# Substitutions in a minibinder against a DUF465 protein

The target is a DUF465 domain-containing protein from Acidobacteriota.

Target sequence: MPESANGPDSGFRPLDKHAMDMSTADPVRDELLRTSQQFRDLVNQHAEHEKRLSELQHLSFPSDEEQNEETVLKRQKLAIKDEIYAMMHHAQAGH

Starting binder, an 89-residue minibinder: SPPEYTLEGLQNLYDEYRKEKDKEKREKILVSIIFGMNYYLKNASKEGKLSEEEKELFQKIGELVREAKKKGVNVNYVEWAEDILDVYQ

Computed backbone of the complex, before any changes:
């Protein structure tokens, strides 16, 4: 097997500038990733929305349908982020 | 209720942020502003258009968010704040 992507810059493709920064140390986030399927599902959903949103935002002349999809995805992505940060805030408070 | 959940409380946090010199304290105040902004705008969007006072405050908070982004401070929270402002502006 080639060198693992666990090291910096070893083949890992960075997410776009609006993606959550996976290299930033945050022990609450790391713990939730290890222990909560719900949190992992939210992070994955966010990443999928980010991917589609990036594709739409690179279009030069989006159709009416593509513009509507972009608006819907922005709202859905925000709702997912709200849940992520609410879970992190709750876990930090020591419940 | 937490001060960041009201318009007056958000204004006070903004003013506190502007006066605070300690880097770590500024970062914590900004996080509180972002949580409060999200709560406020989510509820205000149910009530209709923002007032001129609300628009002015959230324009000023947007300036703080852009400055924090340039400095690379609170990266994940700043990106969340940008999404909030993009949706509710």
């Amino acid at each position: 097997m080639p060198e693992s992507a666990n090291g910096p810059d070893s083949g890992f493709r960075p997410l776009d500038k609006h993606a959550m920064d996976m290299s930033t140390a945050d022990p609450v986030r790391d713990e939730l990733l290890r222990t909560s399927q719900q949190f992992r599902d939210l992070v994955n959903q966010h990443a999928e929305h980010e991917k589609r949103l990036s594709e739409l935002q690179h279009l030069s002349f989006p159709s009416d349908e593509e513009q509507n999809e972009e608006t819907v995805l922005k709202r859905q992505k925000l709702a997912i982020k709200d849940e992520i940060y609410a879970m992190m805030h709750h876990a930090q408070a020591g419940h | 209720s937490p001060p960041e959940y009201t318009l007056e409380g958000l204004q006070n946090l903004y003013d506190e942020y502007r006066k605070e010199k300690d880097k770590e304290k500024r970062e914590k105040i900004l996080v509180s502003i972002i949580f409060g902004m999200n709560y406020y705008l989510k509820n205000a969007s149910k009530e209709g258009k923002l007032s001129e006072e609300e628009k002015e405050l959230f324009q000023k908070i947007g300036e703080l968010v852009r400055e924090a982004k340039k400095k690379g401070v609170n990266v994940n929270y700043v990106e969340w704040a940008e999404d909030i402002l993009d949706v509710y502006q």

The site is a helical surface where target Leu78 and Tyr85 lie among the charged Lys74, Lys77, Lys81 and Asp82, with a loop around Asp21 nearby. The binder faces it with its second and fourth helices.

All structures and effects on binding here are computed from predicted complexes, not measured. Each step alters the best binder so far, called the reference, and is compared with it.

## Step 1: N76L and W80Y

Problem: How do N76L and W80Y affect the predicted thermodynamic favourability of binding?

Solution: It goes up, and this variant becomes the reference. In the binder's fourth helix, Leu76 trades asparagine's hydrogen bond to the target Asp21 backbone for packing against Met20, Asp26 and Tyr85. Binder Tyr80 keeps tryptophan's hydrogen bond to target Asp82 and adds contact with Leu78. Extra nonpolar contact may explain the gain, but neither substitution can be credited alone.

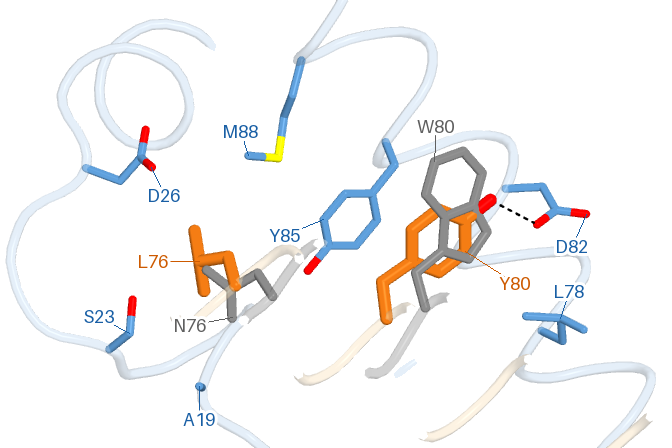
N76L and W80Y near target Asp26, Leu78, Asp82 and Tyr85, with old side chains gray, new ones orange and target residues blue. These views use one predicted model apiece and draw its polar contacts as dashes; the text counts only contacts that most of the models share.

## Step 2: E79H and Y80F

Problem: True or false: E79H with Y80F is predicted to cost the binder some binding.

Solution: True, and the loss is large, leaving no reliable pose. In the reference, binder Glu79 hydrogen-bonds to the target Ala19 backbone, and Tyr80 to target Asp82. Phenylalanine lacks the hydroxyl for that second bond, a plausible cause, though histidine may share the blame.

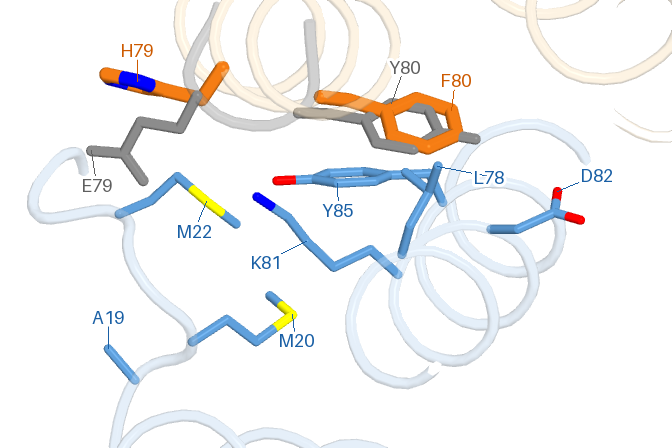
Y80F and E79H with target Ala19, Leu78, Asp82 and Tyr85.

## Step 3: K69R

Problem: Would K69R strengthen the binder's modelled grip?

Solution: No, it stays roughly where it was, and the reference stands. This third-helix position keeps its positive charge and makes no consistent target contact with either side chain.

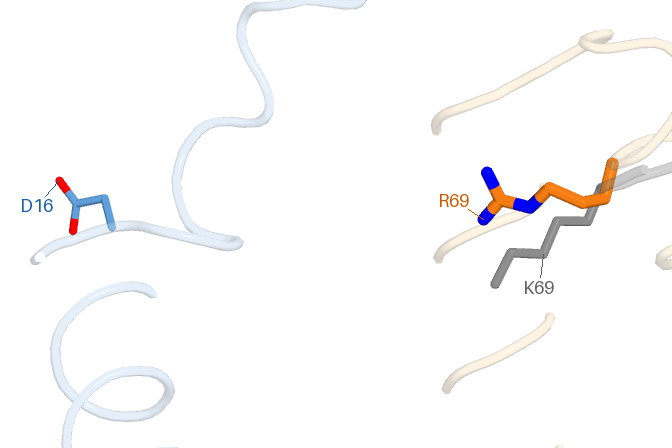
K69R with target Asp16.

## Step 4: E79M

Problem: What is your best estimate: does E79M strengthen, weaken or preserve binding?

Solution: It preserves predicted binding and is not adopted. Binder Met79 gives up the hydrogen bond to target Ala19 and rests against Asp21, while binder Val75 and Leu76 pick up target Thr24 and Arg29. The bond appears replaceable.

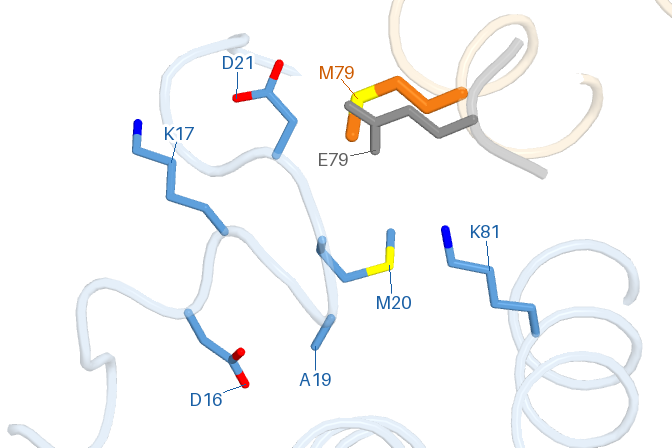
E79M beside target Ala19, Met20 and Asp21.

## Step 5: K42L

Problem: What does K42L do to the computed favourability of binding?

Solution: It drops sharply, and no dependable pose emerges. Lys42, on the binder's second helix, forms a salt bridge with target Asp82. Leucine offers neither charge nor a hydrogen bond, so it probably leaves that carboxylate short of a partner.

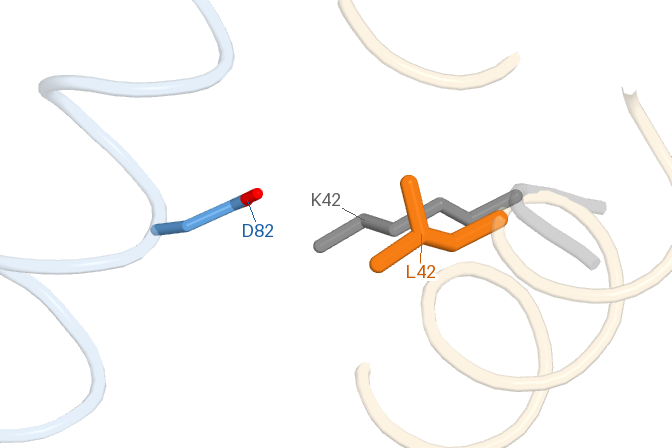
K42L and target Asp82, with the variant laid onto the earlier design's pose.

## Step 6: E79H and Y88F

Problem: True or false: E79H with Y88F is expected to sacrifice binding.

Solution: True, by a wide margin. Binder His79 loses the bond to target Ala19 and only grazes Met20, Asp21 and Lys81, while Phe88 contacts target Leu78 as tyrosine does. Histidine appears in two poor variants but is never tested alone. Since methionine drops the same bond harmlessly, these contacts do not explain the loss.

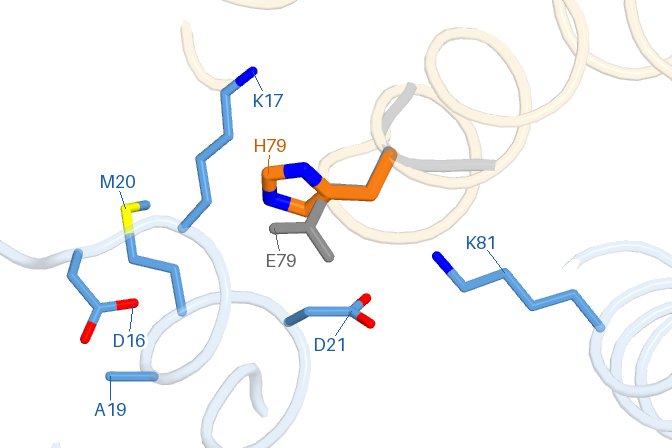
E79H near target Ala19, Met20, Asp21 and Lys81.

## Step 7: Y80L

Problem: Would Y80L tighten the predicted hold on the target?

Solution: No, it weakens it greatly, and the pose becomes uncertain. Binder Tyr80 lies against target Leu78, Lys81 and Tyr85 and hydrogen-bonds to Asp82. Tyrosine and tryptophan both offer a broad ring and a donor, whereas leucine has neither, suggesting that hydrophobicity alone is insufficient here.

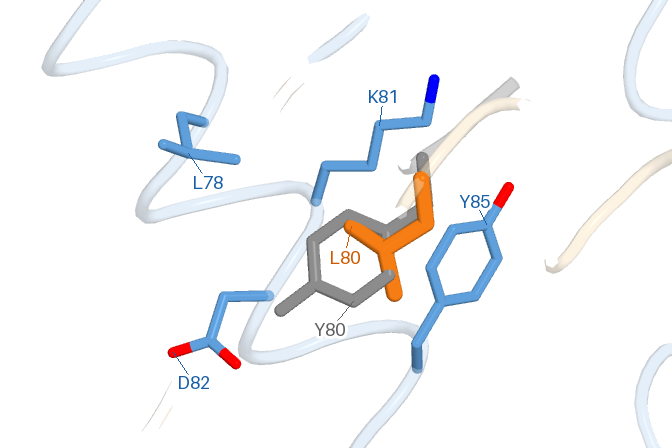
Y80L among target Leu78, Lys81, Asp82 and Tyr85.

## Step 8: L76Q and D86W

Problem: By your estimate, do L76Q and D86W strengthen, weaken or preserve binding?

Solution: They preserve it in the model, and the reference stays. Binder Gln76 loses leucine's packing and just brushes target Tyr85. Binder Trp86 replaces a salt bridge to target Lys74 with packing against Thr71 and Lys74. The pose shifts, bringing binder Val31 and Tyr77 onto target Met22, so gains may offset losses.

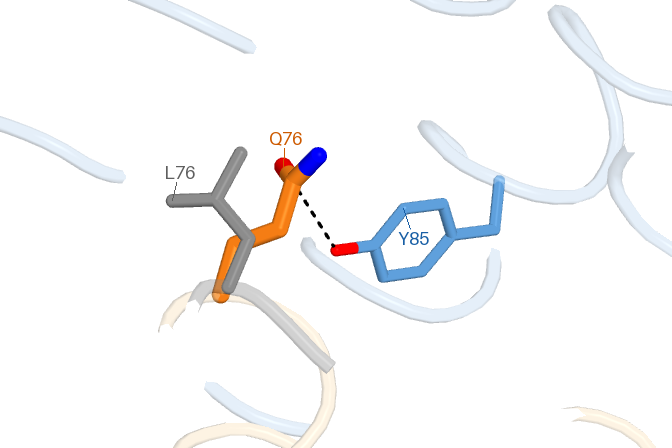
L76Q and target Tyr85, with the old binder laid onto the new pose.

## Step 9: N38R and K71T

Problem: How does modelled binding favourability respond to N38R and K71T?

Solution: It goes down. On the binder's second helix, Arg38 turns a hydrogen bond with target Asp82 into a salt bridge and reaches Leu78, which gains binder Ile84 but loses Tyr88. Binder position 71 has no stable contact either way. Arginine may crowd the site, although the pair prevents a firm attribution.

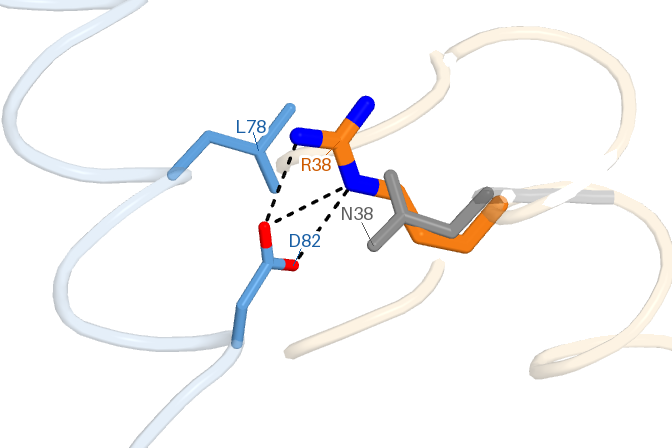
N38R with target Leu78 and Asp82.

## Step 10: K42R and D83Q

Problem: True or false: K42R with D83Q lowers predicted binding.

Solution: True, binding is lost in the model. Binder Arg42 retains the salt bridge to target Asp82. Neutral Gln83 forfeits aspartate's bridges to target Lys77 and Lys81, hydrogen-bonding to His46 as the pose moves. The lost charge pairing is the likelier cause, though it is not isolated.

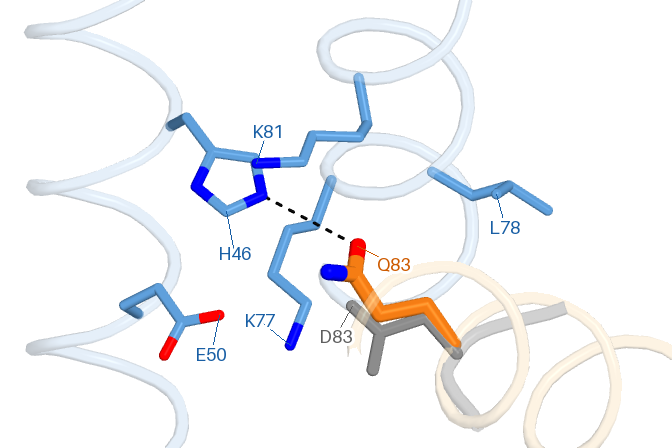
D83Q near target His46, Lys77 and Lys81, with the old binder laid onto the new pose.

## Step 11: Y77I

Problem: Would Y77I give the binder a stronger computed grip?

Solution: Yes, and this variant becomes the reference. Binder Tyr77, on the fourth helix, touches target Tyr85 and hydrogen-bonds to Gln92; Ile77 instead meets Met22. The pose shifts, so binder Val31 also reaches Met22, and Phe35 leaves target His89 for Ala19 and Met20. The smaller side chain seems to let a hydrophobic cluster form with the target's loop.

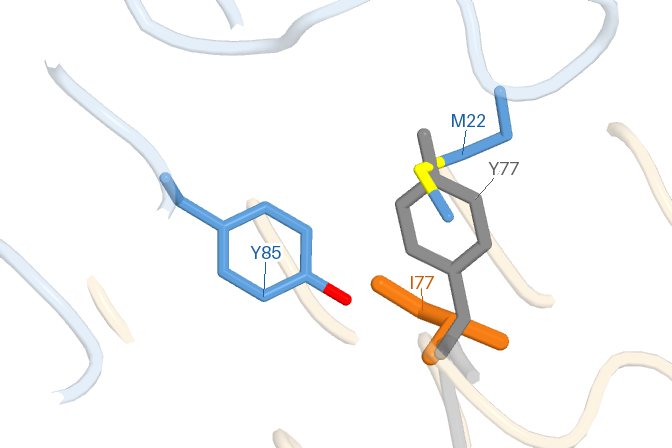
Y77I with target Met22 and Tyr85, the old binder laid onto the new pose.

## Step 12: F35L

Problem: Would you estimate that F35L strengthens, weakens or preserves binding?

Solution: It preserves it, by this prediction, and is not kept. Binder Phe35 spans target Ala19, Met20, Met22 and Tyr85, whereas Leu35 finds Leu15 in a shifted pose. The loop may offer alternative nonpolar partners.

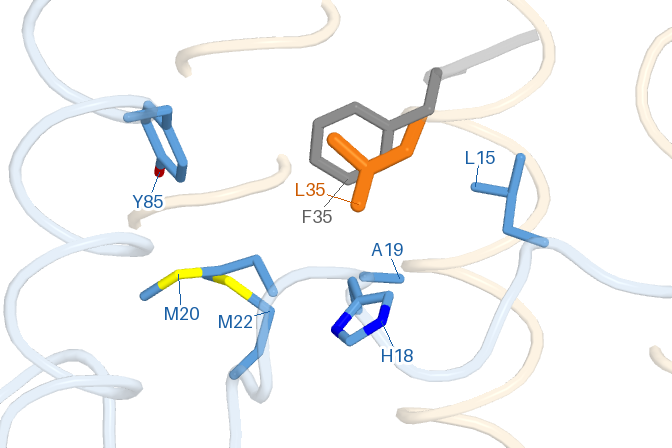
F35L among target Leu15, Ala19, Met20, Met22 and Tyr85.

## Step 13: I84E

Problem: How is the predicted favourability of binding affected by I84E?

Solution: It falls steeply. Binder Glu84 still touches target Leu78, but puts a charge where isoleucine offers a nonpolar surface, probably at a cost in lost hydration. The pose moves, and the binder loses the Asn38 bond to target Asp82, along with Val31's contact with Met22 and Phe35's with Met20.

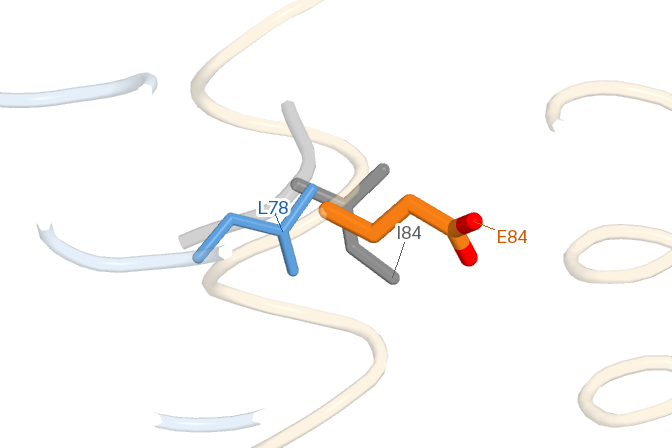
I84E against target Leu78.

## Step 14: N38Y and L76V

Problem: True or false: N38Y with L76V would cost binding in the model.

Solution: True, the predicted cost is large. Binder Tyr38 presses against target Leu78 and Asp82 without asparagine's hydrogen bond. Binder Val76 moves from target Met22, Ala25 and Arg29 to Met20 and Asp21, and the shifted pose pulls binder Val31 and Ile77 off Met22. Bulk at 38 or valine's poorer helix preference could each contribute.

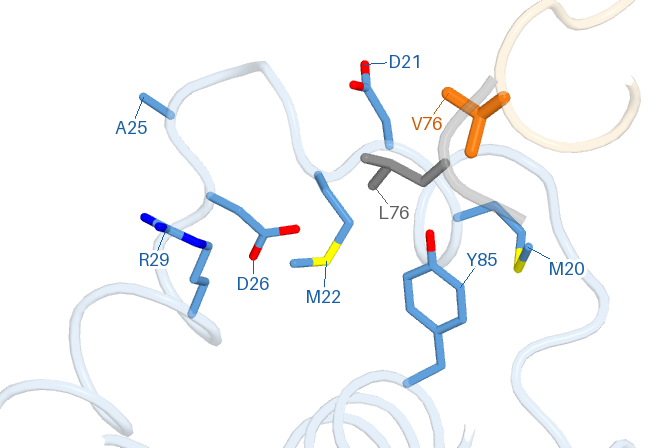
L76V near target Met20, Asp21, Met22, Ala25 and Arg29.

## Step 15: D86E

Problem: Would D86E firm up the predicted grip?

Solution: No, it stays about level, so Asp86 remains. The binder's longer glutamate keeps the contact with target Lys74 and the salt bridge to Lys77. Its added hydrogen bond to target Gln57 brings no evident benefit.

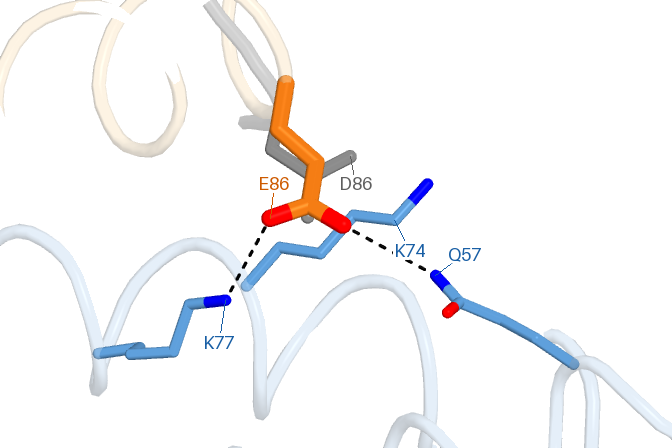
D86E with target Gln57, Lys74 and Lys77.

## Step 16: K42H

Problem: What is your estimate for K42H: stronger, weaker or preserved binding?

Solution: Preserved, as computed, and Lys42 stays. Binder His42 replaces the salt bridge to target Asp82 with a hydrogen bond and nestles against Phe12, Leu15 and Leu78. Set beside leucine's result, this suggests that a polar partner for Asp82 matters more than a full charge.

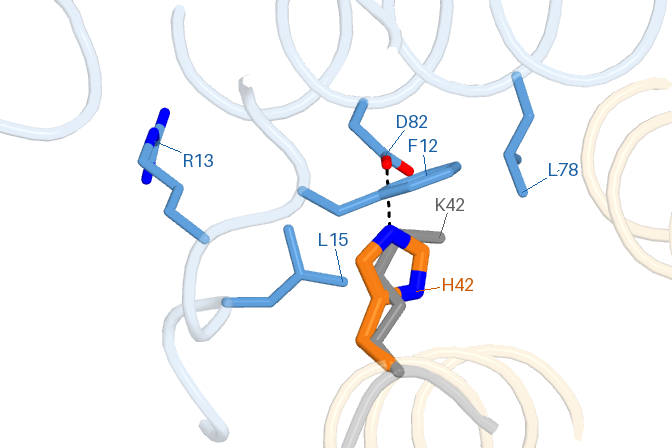
K42H among target Phe12, Leu15, Leu78 and Asp82.

## Step 17: P2S

Problem: How does P2S affect the computed favourability of binding?

Solution: It is essentially unaffected, and the reference stands. Neither proline nor serine in the binder's N-terminal loop makes lasting contact with the target.

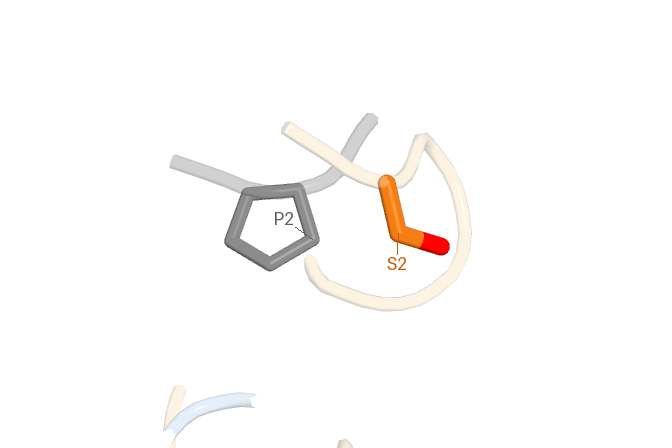
P2S, with the old binder laid onto the new pose and no target residue close enough to draw.

## Step 18: V31L and Y39F

Problem: True or false: V31L with Y39F is expected to give up some binding.

Solution: True, predicted binding declines. On the binder's second helix, Leu31 adds target Met20 to valine's Met22 contact, while Phe39 meets Pro14 instead of His18. The pose shifts and binder Ile77 loses Met22. The cluster may be disturbed, but either substitution could be responsible.

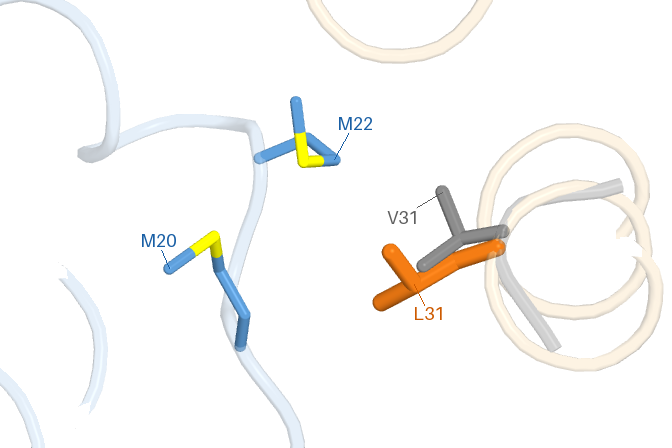
V31L with target Met20 and Met22.

## Step 19: E4L and L76D

Problem: Would E4L and L76D strengthen the modelled grip?

Solution: No, they weaken it. Leu4, in the binder's loop, removes a like charge near target Asp16 but makes no regular contact. Binder Asp76 abandons target Met22, Ala25 and Arg29, scarcely reaching Tyr85, and in the shifted pose binder Asp83 loses its bond to target His46. A charge beside the nonpolar patch may outweigh any relief from repulsion.

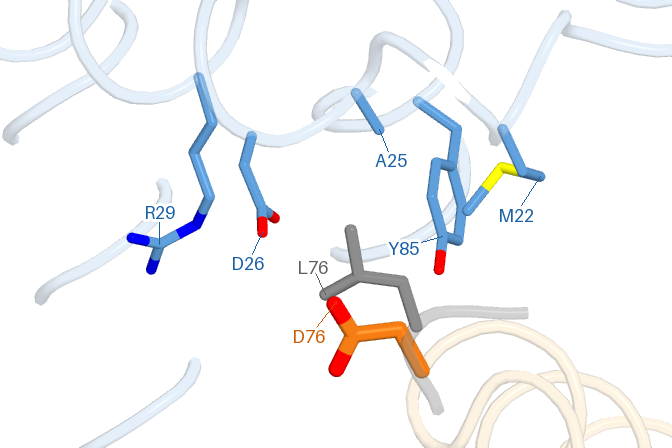
L76D near target Met22, Ala25, Asp26, Arg29 and Tyr85.

## The final design

The best design comes from step 11 and carries N76L, Y77I and W80Y. It is predicted to bind far better than the start, with a confidently modelled interface.

Final sequence: SPPEYTLEGLQNLYDEYRKEKDKEKREKILVSIIFGMNYYLKNASKEGKLSEEEKELFQKIGELVREAKKKGVNVLIVEYAEDILDVYQ

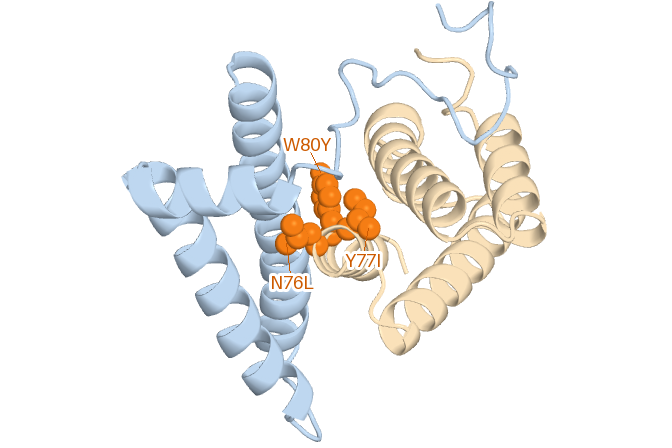
The final complex, with the target pale blue, the binder pale orange and side chains that differ from the start as orange spheres.

## What this target wants

The predictions favor hydrogen-bond donors around target Asp82: asparagine at binder position 38, lysine or histidine at 42, and an aromatic donor such as tyrosine at 80. Leucine at 42 or 80 is best avoided, and bulkier residues at 38 fare poorly, though only tested in pairs.

They also favor nonpolar side chains on two patches. Binder Val31, Phe35, Leu76 and Ile77 gather around target Met22, with the clearest evidence for isoleucine at 77 and with leucine tolerated at 35. Binder Ile84 and Val87 cover target Leu78. Acids are disfavored at 84 and possibly at 76.

Negative charge appears better placed at binder position 83, facing target Lys77 and Lys81, while 86 accepts either acid. Histidine at 79 remains suspect, and the substitutions tried at 2 and 69, which lack consistent target contacts, make little predicted difference.